The starting design is a helical minibinder of 83 residues that lays its second and third helices against a bacterial DUF488 domain-containing protein.

Target: MPVKTFQIGSPRGSREGLRIGAVRFLPRGVRKQDYARRDLFDVWFPVLAPSRKLLRALKNKDFTAAVRKSFFARYKKEMLASTDAKQAIELLARLGKRTDISVGCYCADEHMCHRSVLHALIRRAARKRM

Starting binder: QSEVERAMERFRGRVERVLEGDEEDVEFFMRQLRKNKDEIERETREELRRNPGLSYVEVAEKVMLRLFGFLLFVLKAYRQAEA

Computed backbone of the complex, before any changes:
């Protein structure tokens, strides 16, 4: 089954399987044992989140369409330059062939969130002959 | 004062609640909305065509969250990490 995406906090959809939260920061005010019950995520997986440096840069620039596009291009570069991130993407790609999993972040709009970039990277890894 | 500017003023209350009154971050975020006013207006009008039963304010708020929600979350998260 192909890997899906989700928004953290949304009601679970059919066949989402294991919810993997690709976020830098944990939800505020929620105990760790309550994350799954409250529809947040099952696994916190920050290796696939944007770096703190990349996120900090957004505080110092106008958030124009160009800056938004540059941010996601830089996020893709971070993932592809990191051995740990590449190995995690390969794991999710292979795991997604065997069981339902989904990757997600906090944003409502998938296209304005790094999860769309991450999803594409996972799908590409899943299609490669290894 | 245009409809989009009125919608931004109403949205400020939500931004203030999310950022827990951090005036610097609230003003930074509101400045990003103002600098992107034309994009917000254009996207709001397009979304209104798809959702004719909703008010301008309702649609504009959804558009602002769609375009700037990631930034809002980043500002909130960094405030939390610095505490």

Helix 3 of the binder presents Phe70, Val74 and Tyr78 to a largely nonpolar surface that includes the target's Phe25, Leu55, Leu58 and Phe71. Helix 2 meets the target's Lys59, Asp62, Phe63 and Arg68. All structures and binding effects here come from computer prediction, not laboratory measurement. Each mutant is compared with the reference, the best design so far.

The first swap is valine 74 to tyrosine, where the valine rests against the target's Leu55. Versus the reference, it is predicted to bind about equally well. The tyrosine reaches the target's Leu58 and hydrogen-bonds to the Leu55 backbone, but binder Tyr78 loses contacts, which may cancel the gain.

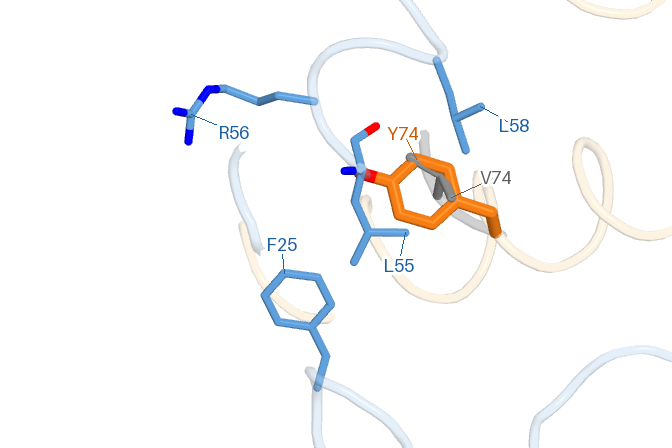
Valine 74 to tyrosine near the target's Leu55 and Leu58, with the old side chain gray, the new one orange and target residues blue. Dashes in these pictures mark polar contacts in a single prediction; the discussion ignores those that don't recur across predictions.

The next mutant combines glutamate 39 to arginine, valine 74 to threonine and arginine 79 to tyrosine. The old residues respectively pair with the target's Arg68, touch its Leu55 and sit near its like-charged Arg28. The mutant shows essentially unchanged predicted binding. The Arg68 salt bridge goes, while Thr74 meets the target's Leu58 and Tyr79 hydrogen-bonds to its Lys59, so losses and gains may balance.

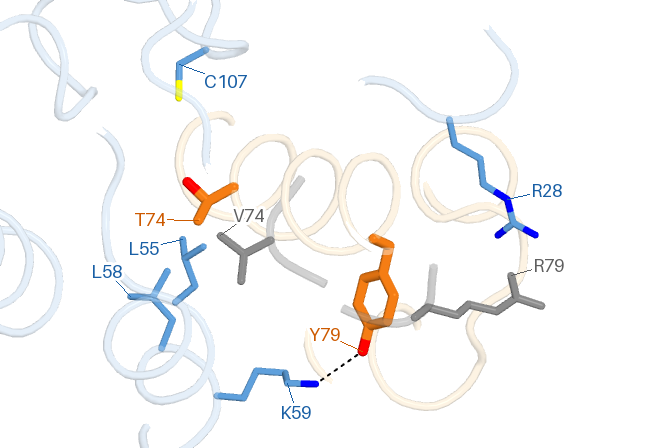
Valine 74 to threonine and arginine 79 to tyrosine, with the target's Arg28, Leu55, Leu58 and Lys59.

Glutamate 20 to valine replaces a loop residue that forms a salt bridge with the target's Arg28. The predicted effect is neutral. Valine makes no lasting target contact, suggesting that this bridge contributes little.

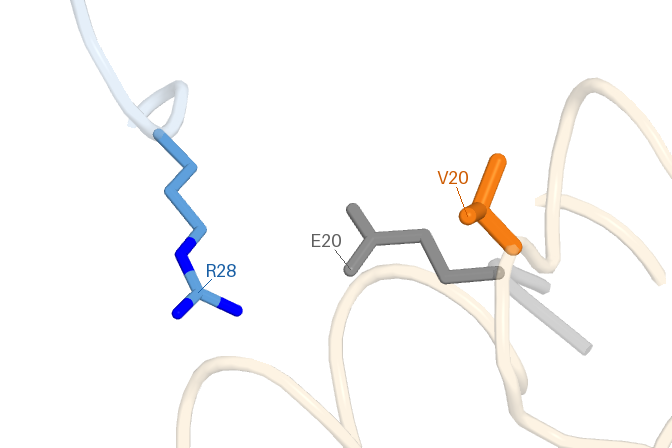
Glutamate 20 to valine beside the target's Arg28.

Glutamine 32 to serine comes with glutamate 39 to isoleucine. The glutamine lies against the target's Asp62 and Phe63, hydrogen-bonding to the latter's backbone, and the glutamate pairs with its Arg68. Versus the reference, the pair is predicted to bind worse, and the binder cannot be placed reliably. Serine may be too short for that hydrogen bond, though neither swap is tested alone.

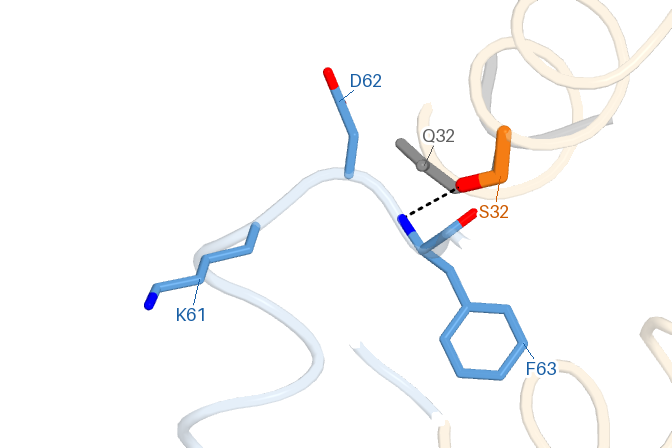
Glutamine 32 to serine near the target's Lys61, Asp62 and Phe63.

Asparagine 36 to tryptophan alters a residue that only grazes the target's Phe63, Thr64, Ala65 and Arg68. The mutant shows reduced predicted binding. Its placement is uncertain, but a large indole plausibly lacks room beside this stretch.

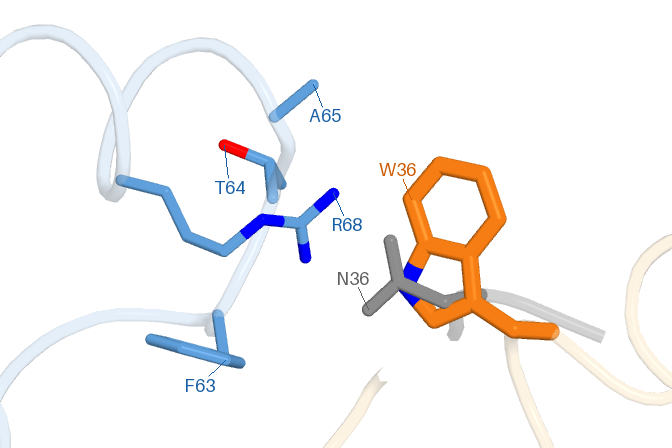
Asparagine 36 to tryptophan by the target's Phe63, Thr64, Ala65 and Arg68.

Lysine 35 to valine replaces a side chain that leans on the target's Asp62 and forms a salt bridge with it. The predicted effect is strongly favorable, and this mutant becomes the reference. Valine still touches the aspartate, and binder Arg31 takes over the bridge. Binder Asp25 also pairs with the target's Lys59, and binder Phe68 meets its Arg68. A compact side chain may let its neighbors settle into better positions.

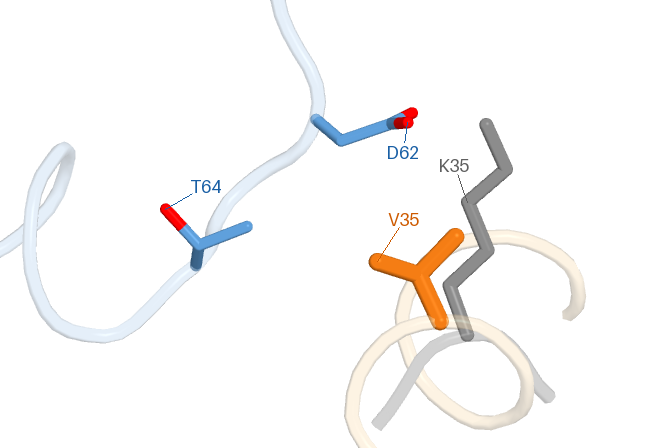
Lysine 35 to valine near the target's Asp62 and Thr64.

Glutamate 39 to proline, phenylalanine 73 to tyrosine and valine 74 to alanine come together. The originals contact the target's Arg68, Tyr106 and Leu55/Leu58, respectively. Versus the reference, this mutant is predicted to bind far worse. Tyr73 keeps its partner, but the salt bridge disappears and Ala74 scarcely reaches the leucines. Lost packing and a proline within helix 2 could both contribute.

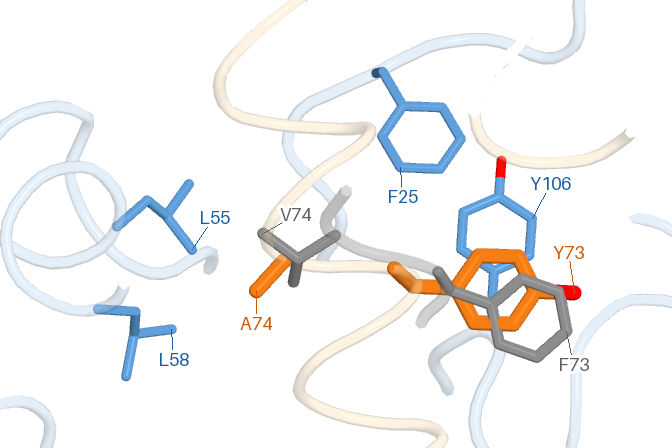
Phenylalanine 73 to tyrosine and valine 74 to alanine, with the target's Leu55, Leu58 and Tyr106.

Another mutant carries arginine 31 to leucine, glutamate 39 to arginine and phenylalanine 73 to leucine. The old charged residues bridge to the target's Asp62 and Arg68, and the ring touches its Tyr106. The mutant shows sharply reduced predicted binding, with no dependable placement. Arg39 was tolerated in an earlier combination, so suspicion falls on the other swaps or on their cumulative cost.

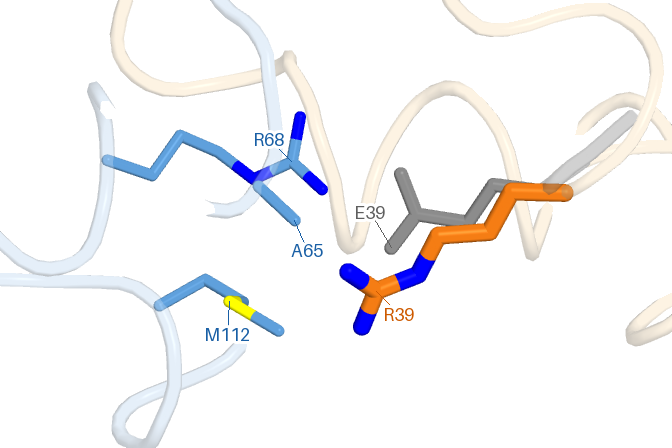
Glutamate 39 to arginine, overlaid on the reference's pose, near the target's Ala65, Arg68 and Met112.

Glutamine 80 to glutamate changes a residue lying against the target's Arg28. The predicted effect is neutral. The similarly shaped glutamate keeps that contact but forms no salt bridge here, despite its complementary charge.

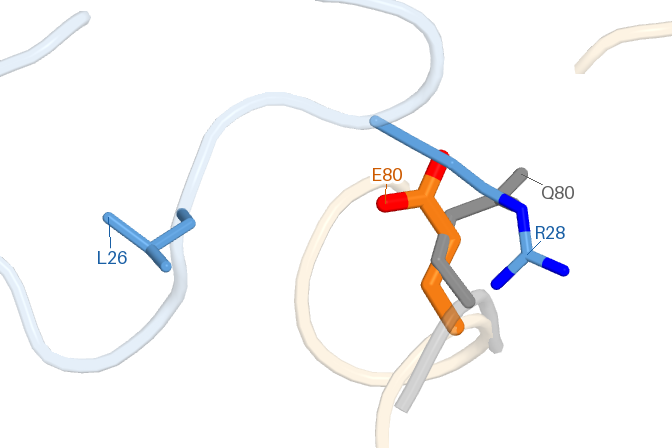
Glutamine 80 to glutamate near the target's Leu26 and Arg28.

Phenylalanine 68 to histidine alters a ring that touches the target's Phe63 and Arg68. Versus the reference, it is predicted to bind about as well. Histidine only brushes those residues, so close packing here seems dispensable.

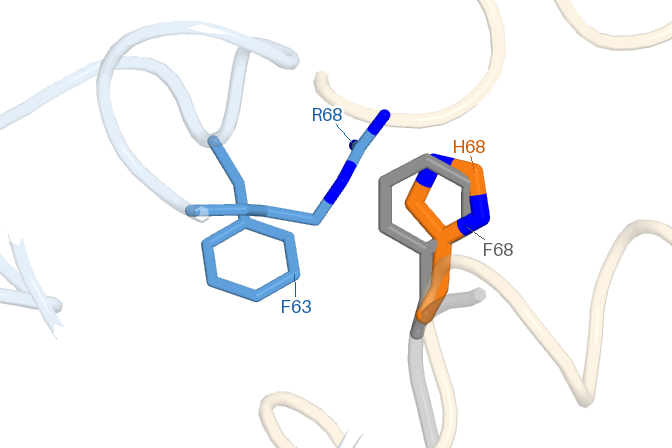
Phenylalanine 68 to histidine beside the target's Phe63 and Arg68.

Phenylalanine 28 to leucine replaces the ring resting on the target's Lys59. This mutant shows reduced predicted binding. Leucine holds no steady target contact, probably because it lacks the reach and flat face that let an aromatic ring lie along a lysine.

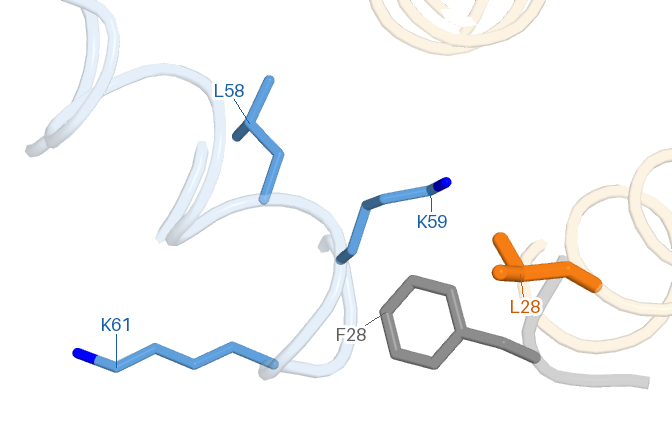
Phenylalanine 28 to leucine near the target's Leu58, Lys59 and Lys61.

Phenylalanine 28 to glutamine, phenylalanine 70 to serine and tyrosine 78 to glutamate arrive together. On the target, the first ring touches Lys59, the second Phe71, Phe72 and Cys107, and the third Phe25 and Arg56. The predicted effect is strongly unfavorable, and no trustworthy arrangement emerges. Making all these positions polar likely strips away much of the nonpolar interface, though their shares cannot be separated.

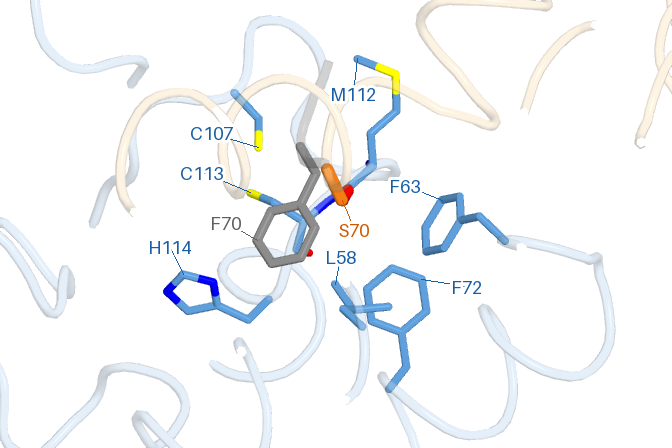
Phenylalanine 70 to serine among the target's Leu58, Phe63, Phe72 and Cys107.

Next come phenylalanine 68 to tryptophan, alanine 77 to lysine and alanine 81 to proline. The ring contacts the target's Phe63 and Arg68, and both alanines touch its Phe25. Versus the reference, the mutant is predicted to bind far worse. Trp68 hydrogen-bonds to the target's Phe63 backbone, but Lys77 and Pro81 leave its Phe25, and binder Tyr78 loses its packing against target Arg56. The end of helix 3 seems displaced, perhaps by lysine's bulk or proline's backbone constraint.

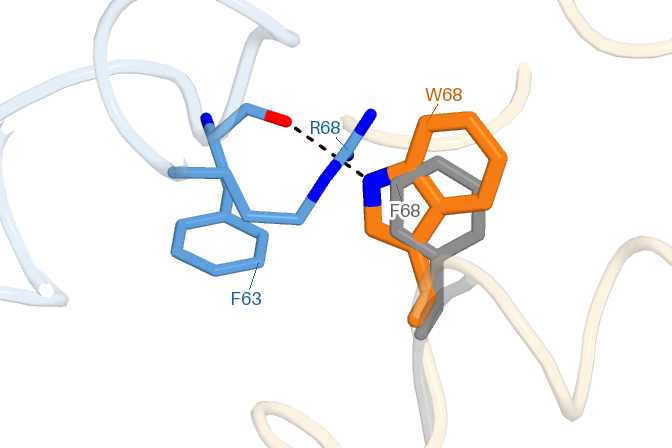
Phenylalanine 68 to tryptophan beside the target's Phe63 and Arg68.

Alanine 77 to glycine is paired with tyrosine 78 to leucine. Both originals touch the target's Phe25, and the tyrosine also lies against and hydrogen-bonds to its Arg56. The mutant shows improved predicted binding and becomes the reference. Gly77 hardly meets the target, while Leu78 contacts its Phe25, Leu55 and Arg56. Binder Leu67 and Phe70 gain the target's Met112 and Cys113, respectively. The smaller pair may let helix 3 seat more snugly.

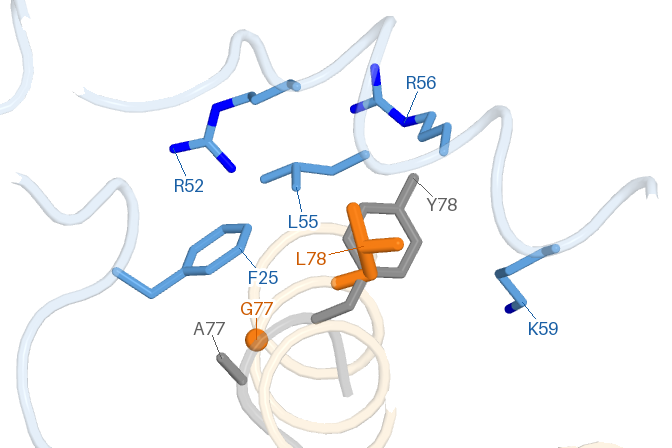
Alanine 77 to glycine and tyrosine 78 to leucine, with the target's Phe25, Leu55 and Arg56.

Arginine 10 to alanine and glutamate 23 to arginine, both at positions without stable target contacts, accompany glutamine 80 to glutamate beside the target's Arg28. The predicted effect is neutral. Ala10 and Arg23 remain uninvolved, and Glu80 now bridges to the target's Arg28, with no evident net benefit.

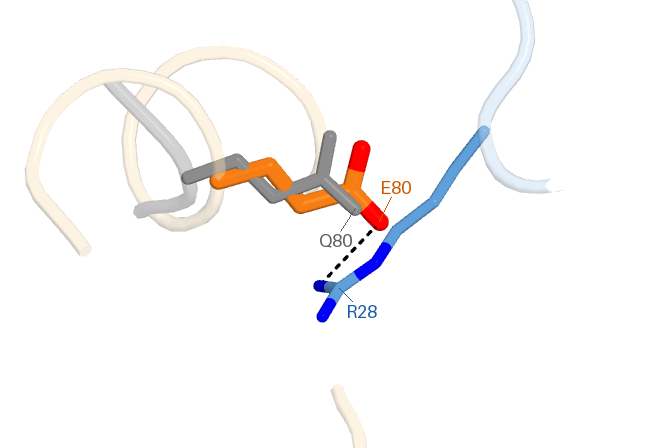
Glutamine 80 to glutamate next to the target's Arg28.

Valine 74 to lysine changes the residue nestled against the target's Leu55 and Leu58. Versus the reference, it is predicted to bind far worse. Lysine still touches both leucines, but burying a charge among them is probably costly. Uncharged tyrosine and threonine were tolerated here in earlier mutants.

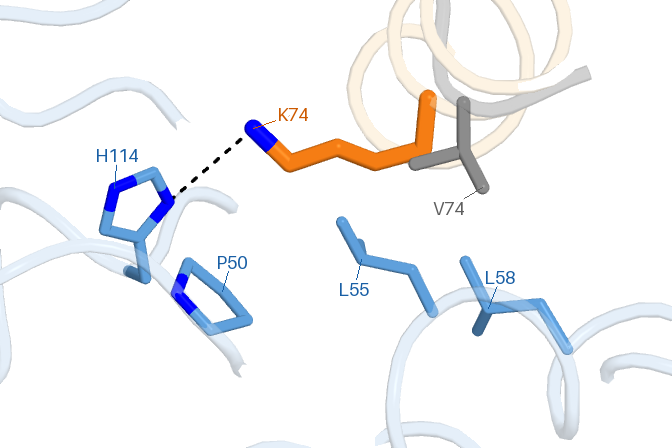
Valine 74 to lysine near the target's Pro50, Leu55, Leu58 and His114.

Aspartate 38 to proline, leucine 67 to isoleucine and glutamine 80 to glutamate are combined. The aspartate has no stable partner, the leucine touches the target's Met112, and the glutamine its Arg28. The mutant shows improved predicted binding and becomes the reference. Pro38 stays off the target, Ile67 makes only glancing contacts, and salt bridges join binder Glu80 to target Arg28 and binder Arg66 to target Asp109. These may help, but Glu80 brought no gain before, so the contacts do not fully explain the result.

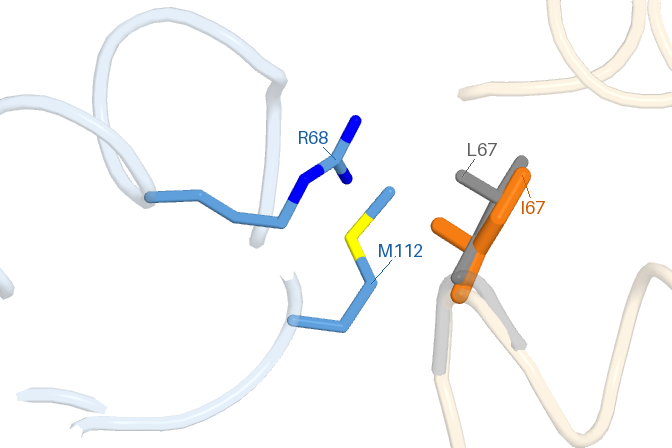
Leucine 67 to isoleucine near the target's Arg68 and Met112.

Glutamate 20 to leucine, phenylalanine 28 to glutamine and leucine 78 to phenylalanine come together. Glu20 now has no steady partner, Phe28 rests on the target's Lys59, and Leu78 touches its Phe25, Arg56 and Lys59. The predicted effect is unfavorable. Leu20 stays uninvolved and Phe78 adds the target's Leu55. Gln28 hydrogen-bonds to the target's Lys59 backbone, but the ring contact and binder Asp25's bridge to that lysine are gone. Losing Phe28 is a plausible cause, given the earlier leucine swap there.

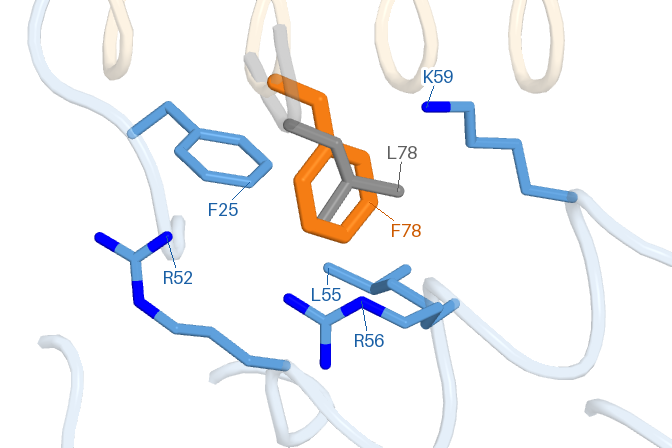
Leucine 78 to phenylalanine among the target's Phe25, Leu55, Arg56 and Lys59.

The best design overall carries lysine 35 to valine, aspartate 38 to proline, leucine 67 to isoleucine, alanine 77 to glycine, tyrosine 78 to leucine and glutamine 80 to glutamate. It is predicted to bind far better than the start, with a confidently modelled interface.

Final binder: QSEVERAMERFRGRVERVLEGDEEDVEFFMRQLRVNKPEIERETREELRRNPGLSYVEVAEKVMLRIFGFLLFVLKGLREAEA

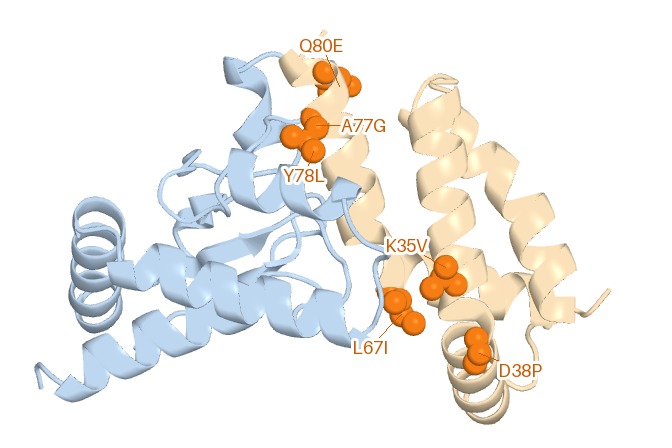
The whole final complex, with the target pale blue, the binder pale orange and side chains that differ from the start as orange spheres.

For this target, the predictions favor a nonpolar face on binder helix 3: Phe70 against the target's Phe71 and Cys107, Phe73 against its Tyr106, an uncharged residue at 74 against its Leu55 and Leu58, and leucine at 78, alongside a tiny residue at 77, by its Phe25. On helix 2 they favor an aromatic ring at 28 over the target's Lys59, and compact valine at 35 with Arg31 pairing to its Asp62. Binder Gln32 and Asn36 hydrogen-bond to the target's Phe63 backbone and appear worth keeping. Salt bridges from binder positions 20, 39 and 80 seem less decisive.

The predictions argue against lysine at 74, tryptophan at 36 and removing the ring at 28. Less certainly, because these swaps came in groups, they also disfavor polar residues at 70 and 78, a long charged residue at 77, and proline at 39 or 81.